# A nanobody against the ribonuclease P protein

A phenylalanine on a target helix is the landmark of this site, where several side chains of the starting nanobody meet. The target is the protein component of ribonuclease P from Alteromonadales.

Target sequence: MGENSFSRELRLLTPTHFEFVFKNATPAVSPNLTLLARHNDSPNPRLGITVAKKRVKKAHDRNRIKRIVRESFRNHQQSLPNIDIVVVGKSGLDKLSNQELFLVLSKLWKKLAKRCEKSQ

Starting nanobody: QVQLQESGGGLVQAGGSLRLSCAASGRTDGFDIMGWYRQAPGKERELVATILQNGRAWYADSVRGRFTIARDNAKNTVYLQMNSLNPEDTAVYYCNALRIDFEGMQPLDYWGQGTQVTVSS

Co-folded model of the target and the binder:
Amino acid sequence: MGENSFSRELRLLTPTHFEFVFKNATPAVSPNLTLLARHNDSPNPRLGITVAKKRVKKAHDRNRIKRIVRESFRNHQQSLPNIDIVVVGKSGLDKLSNQELFLVLSKLWKKLAKRCEKSQ
Amino acid sequence: QVQLQESGGGLVQAGGSLRLSCAASGRTDGFDIMGWYRQAPGKERELVATILQNGRAWYADSVRGRFTIARDNAKNTVYLQMNSLNPEDTAVYYCNALRIDFEGMQPLDYWGQGTQVTVSS
Repeated sequence: MGENSFSRELRLLTPTHFEFVFKNATPAVSPNLTLLARHNDSPNPRLGITVAKKRVKKAHDRNRIKRIVRESFRNHQQSLPNIDIVVVGKSGLDKLSNQELFLVLSKLWKKLAKRCEKSQ
Repeated sequence: QVQLQESGGGLVQAGGSLRLSCAASGRTDGFDIMGWYRQAPGKERELVATILQNGRAWYADSVRGRFTIARDNAKNTVYLQMNSLNPEDTAVYYCNALRIDFEGMQPLDYWGQGTQVTVSS
């Protein structure tokens, strides 16, 4: 498996995965996105994404956002500690351009990594 | 059906303080994230402060050091203590609460109707 690839073992897919993170999360916050993270026992960081249909009603917007989040995660994977990360989409997220989303995410990954190093 | 009701807004002179409260009513098992947004006339809504169930908080740079967010999980209530208010803090303040529905893997968020804060010079 190549570096920066996004495979099934890097994904948080179940309610149990999400609950694990939420019970004791370290946050990184912006107006339209909140990242919540918790150290895992895996050799890799892992990613889950939740974007409410009620807040981002168009499916192509939800899919665009998810693709950008996954691509951004993949590109920053090597700089992240072994944390499980849930990305929570908030109101107004669909109004951000692709460039704005990549910029916001880049800042959030770095902030999260720094905070998780201090919490362990 | 969850309803959020803000209180504690009003008119205050610059340098003064206000404490906003937001109580949830209806059936709920609590919220994962609670927070405050504000919207001044002619401006877009902005995030002011947010707090997780475990008490970890975040603040916008414009309010850091002056505002304090707190929550009472037993009462499903979030508070915003606003000190050293200035006219730029004049806005409608909205309570927001978010619960992750893990069975559907969807965020469920709720908004209050807003409370006006007016800071006179």

All structures and outcomes here are computed, so each verdict reflects a predicted interface rather than a laboratory measurement. Every mutation is in the binder, and each variant is built on and compared with the current lead. Numbering is sequential along each chain, not by an antibody scheme.

## CDR3 and CDR2 along the helix and strands

Q: Binder Met105 lies against target Thr14, Pro15 and Phe18, with a backbone hydrogen bond to Thr50. What does p.Met105Val do?

A: The variant ranks worse, and no reliable pose emerges. In this setting, valine may lack the reach to replace methionine.

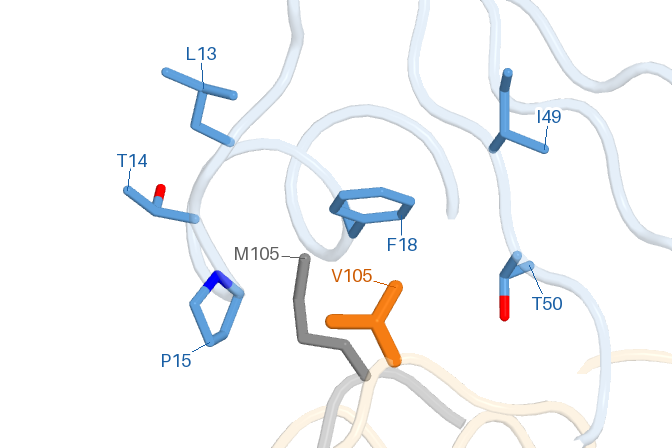
Binder p.Met105Val near target Thr14, Pro15, Phe18 and Thr50, with the old side chain gray, the new one orange and target residues blue. Only one of the repeated predictions is pictured each time, with dashes for its possible hydrogen bonds; some don't hold up in repeat predictions, and the text doesn't count them.

Q: Leu52 touches target Ala25, Pro27 and Leu36, Ile100 touches Phe22, and Asp109 forms a salt bridge with Arg55. How does p.Leu52Val + p.Ile100Gln + p.Asp109Leu fare?

A: It ranks worse, with its placement uncertain. Reduced nonpolar packing and the lost charge are both plausible causes.

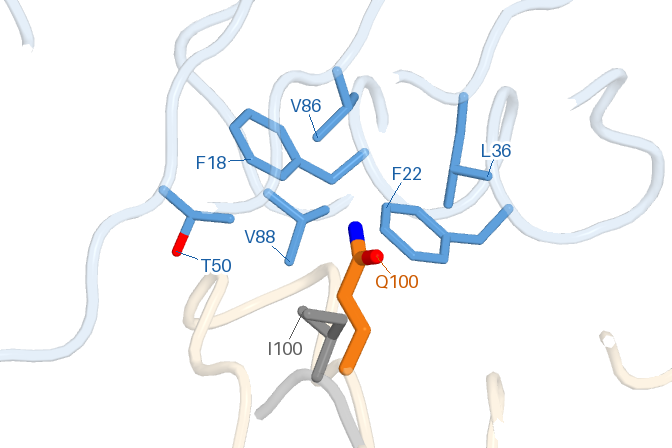
Binder p.Ile100Gln near target Phe18, Phe22 and Val88, overlaid on the earlier pose.

Q: Trp58 rests on target Val29. What if it changes along with the partners of target Phe22 and Arg55, in p.Trp58Asn + p.Ile100Trp + p.Asp109Ser?

A: The ranking falls and the pose is unclear. Losing a ring, adding bulk and removing a charge could each contribute.

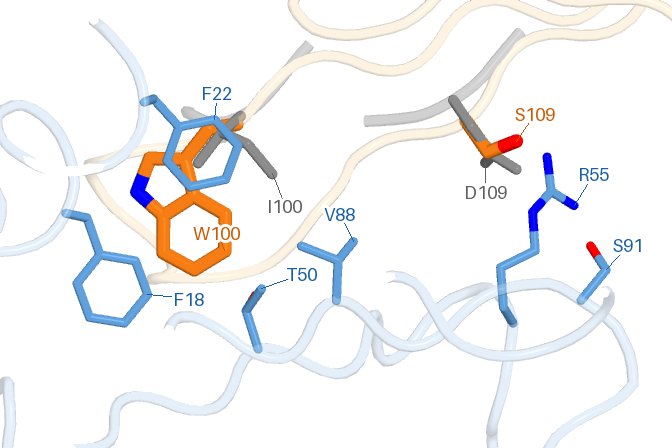
Binder p.Ile100Trp + p.Asp109Ser near target Phe22 and Arg55, overlaid on the earlier pose.

Q: Arg56 hydrogen-bonds to target Thr26 and the Ala25 backbone, and leans on Pro27. Can p.Arg56Leu stand in?

A: Leucine ranks worse, without a dependable pose. Its side chain cannot donate hydrogen bonds, which probably matters here.

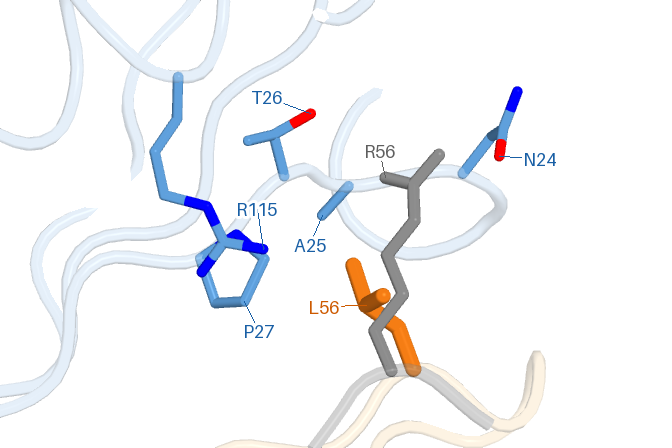
Binder p.Arg56Leu near target Ala25, Thr26 and Pro27.

Q: Ile33 grazes target Thr34 and Leu36, while Arg56 and Asp109 hold their polar links to Ala25, Thr26 and Arg55. What about p.Ile33Val + p.Arg56His + p.Asp109Pro?

A: This too ranks worse, and docking is uncertain. Histidine is shorter than arginine and proline cannot form a salt bridge, so both polar links may suffer.

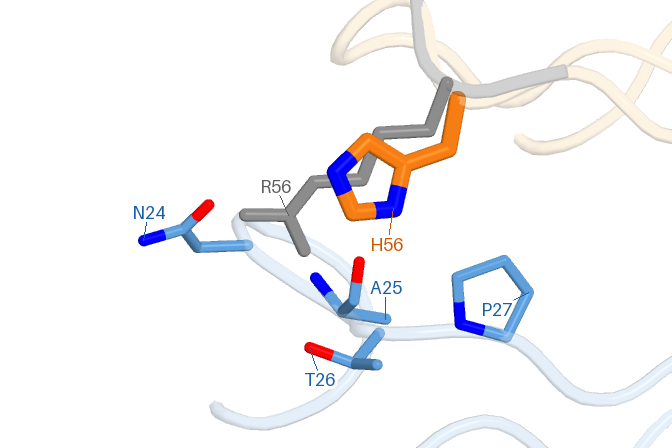
Binder p.Arg56His near target Ala25, Thr26 and Pro27.

Q: Asp109 pairs with target Arg55. What happens with p.Asp109Trp alone?

A: It ranks worse, with no trustworthy pose. A large neutral ring apparently cannot replace the charge pairing.

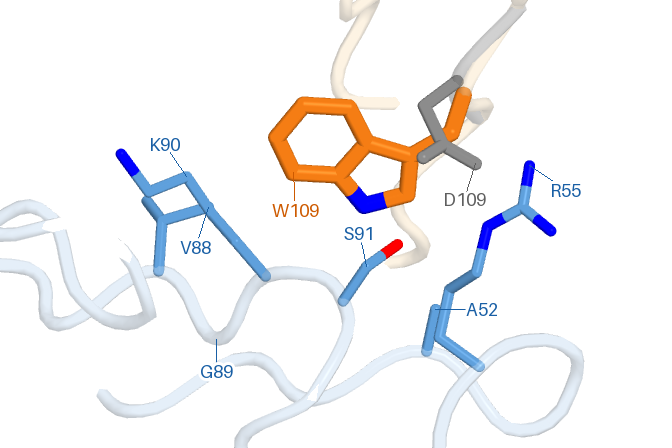
Binder p.Asp109Trp near target Arg55, Lys90 and Ser91, overlaid on the earlier pose.

Q: Pro107 sits against target Thr50 and Ala52. How does p.Pro107Met compare?

A: Methionine ranks worse and leaves the pose in doubt. There may be little room for a long side chain.

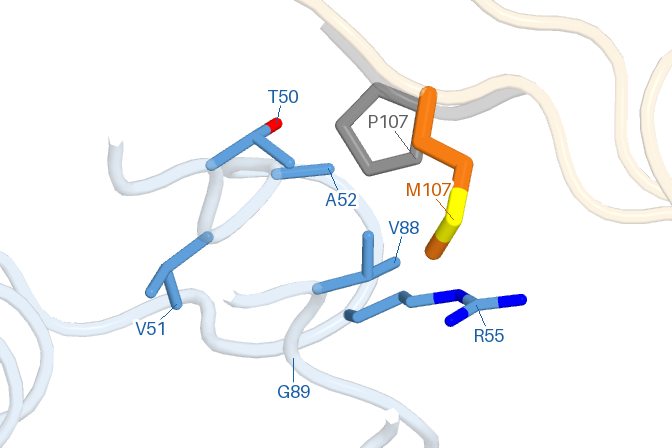
Binder p.Pro107Met near target Thr50, Ala52 and Val88.

Q: Leu52 covers target Ala25, Pro27 and Leu36. What does p.Leu52Phe bring?

A: It ranks better and becomes the current lead. The ring meets target Pro27, Val29, Thr34 and Leu36, probably covering this largely nonpolar strand surface more fully. Binder Ile33 gains contact with target Phe22, while binder Leu47 leaves target Pro31.

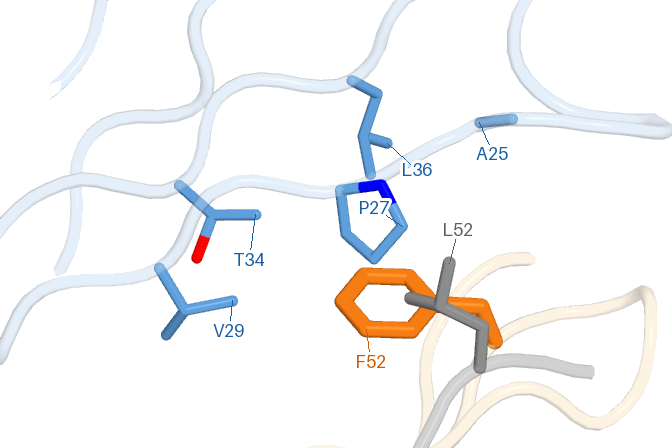
Binder p.Leu52Phe near target Pro27, Val29, Thr34 and Leu36.

## Around target Arg55 and Phe22

Q: Asp109 now adds a backbone hydrogen bond with target Lys54 to its Arg55 salt bridge. What follows from p.Asp109Ile?

A: The variant ranks far worse and has no credible pose. As with tryptophan, the likely cost is the missing negative charge.

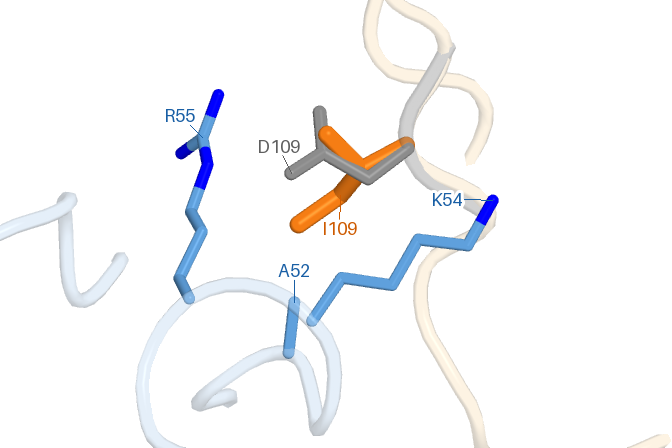
Binder p.Asp109Ile near target Lys54 and Arg55, overlaid on the earlier pose.

Q: Ile33 and Ile100 both touch target Phe22, and Arg56 bonds to Ala25 and Thr26. How does p.Ile33Arg + p.Arg56Ala + p.Ile100Met do?

A: Far worse, with no settled placement. A charge beside the ring or the lost hydrogen bonds could be responsible, but the effects cannot be separated.

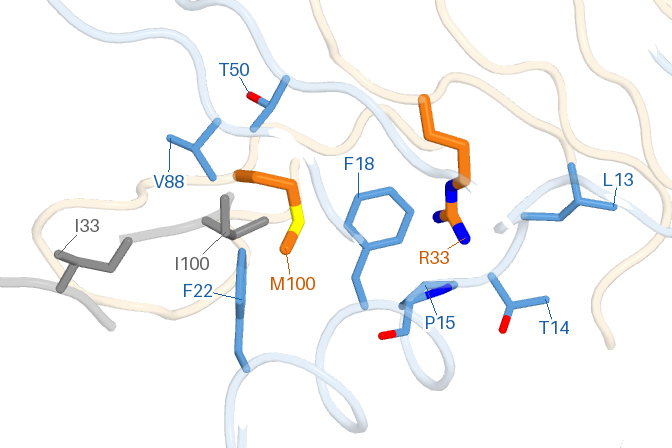
Binder p.Ile33Arg + p.Ile100Met near target Phe18, Phe22 and Val88.

Q: Asn96 hydrogen-bonds to target Arg55. Does p.Asn96Gln matter?

A: The ranking is essentially unchanged, and the current lead stays. Glutamine only brushes target Arg55, and binder Ile33 loses target Phe22, so neither contact seems decisive.

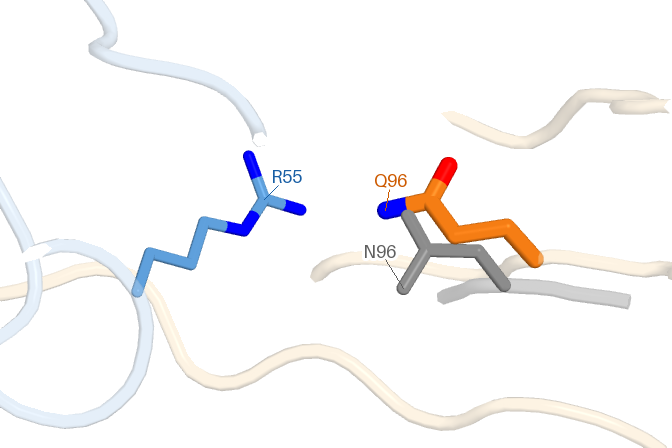
Binder p.Asn96Gln beside target Arg55.

Q: Asp32 touches target Phe22, Arg56 bonds to Ala25 and Thr26, and Phe102 lies on Pro15 and Glu19. What of p.Asp32Ser + p.Arg56Leu + p.Phe102Tyr?

A: It ranks worse. Ser32 keeps target Phe22 and Tyr102 adds Phe18, but Leu56 merely skims Ala25 and Pro27, and binder Ile33 slips off target Phe22. The missing hydrogen bonds are a likely cause, as p.Arg56Leu also lost ground alone.

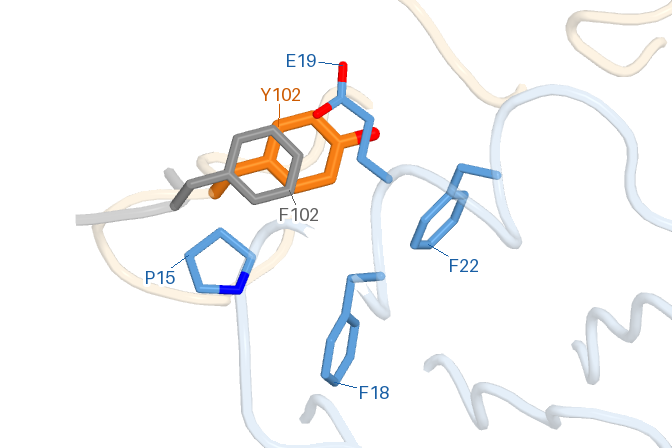
Binder p.Phe102Tyr near target Pro15, Phe18, Glu19 and Phe22.

Q: Asn96 bonds to target Arg55, Leu98 lightly touches Phe22, Arg55 and Val88, and Phe102 meets Pro15 and Glu19. Where does p.Asn96Leu + p.Leu98Ile + p.Phe102Leu land?

A: It ranks far worse, with an unreliable pose. Removing the ring from the helix may contribute, though no mutation is isolated.

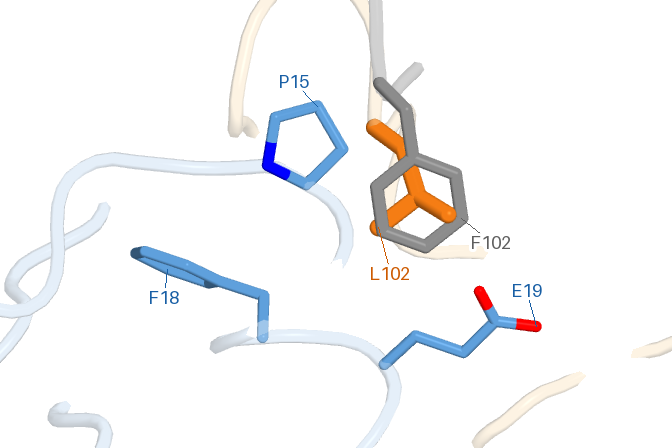
Binder p.Phe102Leu near target Pro15, Phe18 and Glu19.

Q: Asp32 and Ile100 contact target Phe22, and Trp58 contacts Val29. What does p.Asp32Asn + p.Trp58Phe + p.Ile100Leu do?

A: Ranking far better, it becomes the current lead. The pose shifts: Leu100 meets target Phe22 and Val88, Phe58 moves to Pro27, and Asn32 has no stable partner. Binder Tyr37 gains a hydrogen bond to target Lys90, while binder Ile33 and Leu47 reach target Leu36 and Val29, respectively. Binder Phe52 leaves target Thr34, and binder Asn54 loses its bonds to target Asn24 and Ala25. The new seating may explain the gain, which belongs to the set as a whole.

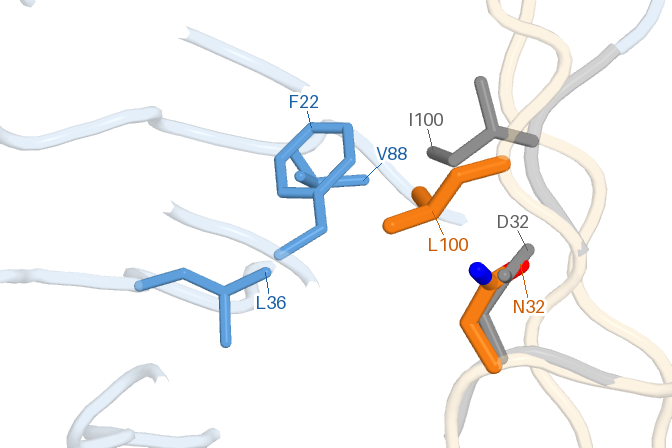
Binder p.Asp32Asn + p.Ile100Leu near target Phe22, Leu36 and Val88, with the old binder overlaid on the new pose.

## The CDR3 loop and CDR1

Q: Met105 touches target Phe18 and bonds to Thr50, Gln106 touches Ala52 and bonds to the Lys53 backbone, and Leu108 lies on Lys54 and Arg55. How does p.Met105Val + p.Gln106Ser + p.Leu108Val fare?

A: It ranks far worse, and no convincing pose forms. Shortening these side chains together may leave the loop poorly fitted.

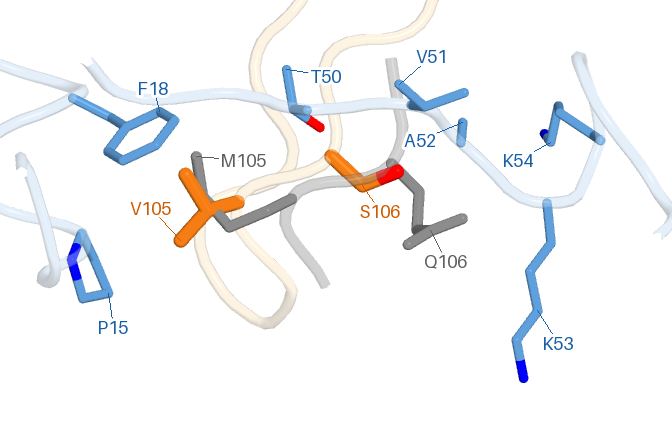
Binder p.Met105Val + p.Gln106Ser near target Phe18, Thr50, Ala52 and Lys53.

Q: Pro107 rests on target Thr50, Ala52 and Val88, between Met105 and Leu108 with their contacts as before. What about p.Met105Val + p.Pro107Gly + p.Leu108Val?

A: This ranks far better and takes over as the current lead. Val105 meets target Leu13, Thr14 and Pro15 and keeps the backbone bond to Thr50. Val108 retains target Lys54 and Arg55, while Gly107 makes only light contact. Binder Leu100 gains target Phe18 and binder Arg45 gains target Pro31, although binder Gln106 loses target Ala52 and Lys53, and binder Ile33 loses target Leu36.

Both valines were in the previous variant, so the difference lies in gaining glycine, keeping Gln106, or both. Glycine's flexibility may let the loop seat Val105, which never ranked better alongside Pro107.

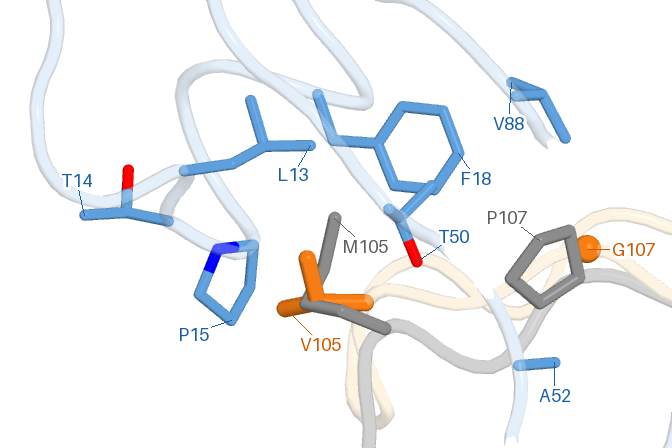
Binder p.Met105Val + p.Pro107Gly near target Leu13, Thr14, Pro15 and Thr50.

Q: Asn32 now touches target Phe22. What does p.Asn32Trp do there?

A: Tryptophan ranks far worse and finds no lasting target contact. Binder Ile33, Tyr37 and Arg45 lose target Phe22, Val29 and Pro31, respectively. Binder Phe31 gains target Lys23 and binder Arg56 bonds to target Thr26, but the bulk probably disturbs the overall fit.

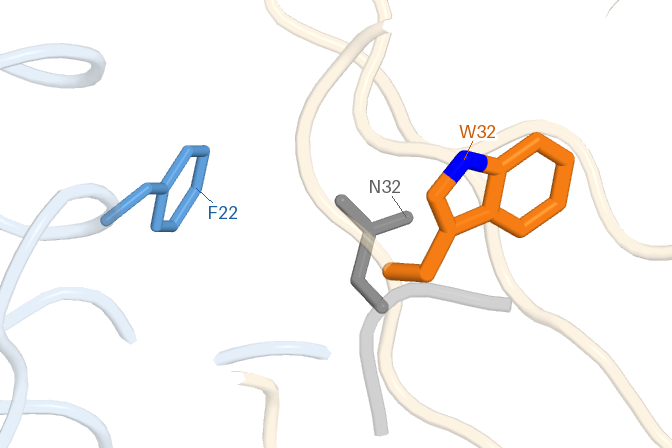
Binder p.Asn32Trp near target Phe22.

## What this target wants

The best design carries p.Asp32Asn + p.Leu52Phe + p.Trp58Phe + p.Ile100Leu + p.Met105Val + p.Pro107Gly + p.Leu108Val. It ranks far better than the start, with a confidently predicted interface.

Final nanobody: QVQLQESGGGLVQAGGSLRLSCAASGRTDGFNIMGWYRQAPGKERELVATIFQNGRAFYADSVRGRFTIARDNAKNTVYLQMNSLNPEDTAVYYCNALRLDFEGVQGVDYWGQGTQVTVSS

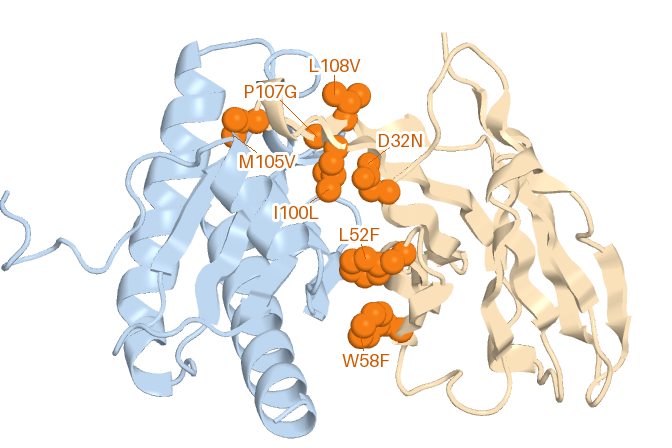
The final complex, with the target pale blue, the binder pale orange and side chains that differ from the start as orange spheres.

The predictions favor nonpolar cover for target Phe18 and Phe22, supplied chiefly by binder Leu100 and Phe102, with Ile33 alongside. Near target Pro27 and Leu36 they favor a ring at binder position 52, and Phe58 also rests on target Pro27. Binder framework residues Tyr37, Arg45, Leu47 and Trp111 extend the interface across target Val29 to Pro31.

They also favor keeping the polar anchors: binder Asp109 for target Arg55, and binder Arg56 for the target Ala25 backbone. Every variant replacing either ranks worse. In CDR3, valines at 105 and 108 are favored in combination with Gln106 and Gly107.

The changes to avoid, by these predictions, are neutral residues at binder position 109, shorter side chains at 56, tryptophan at 32, methionine at 107, and valine at 105 while Pro107 remains.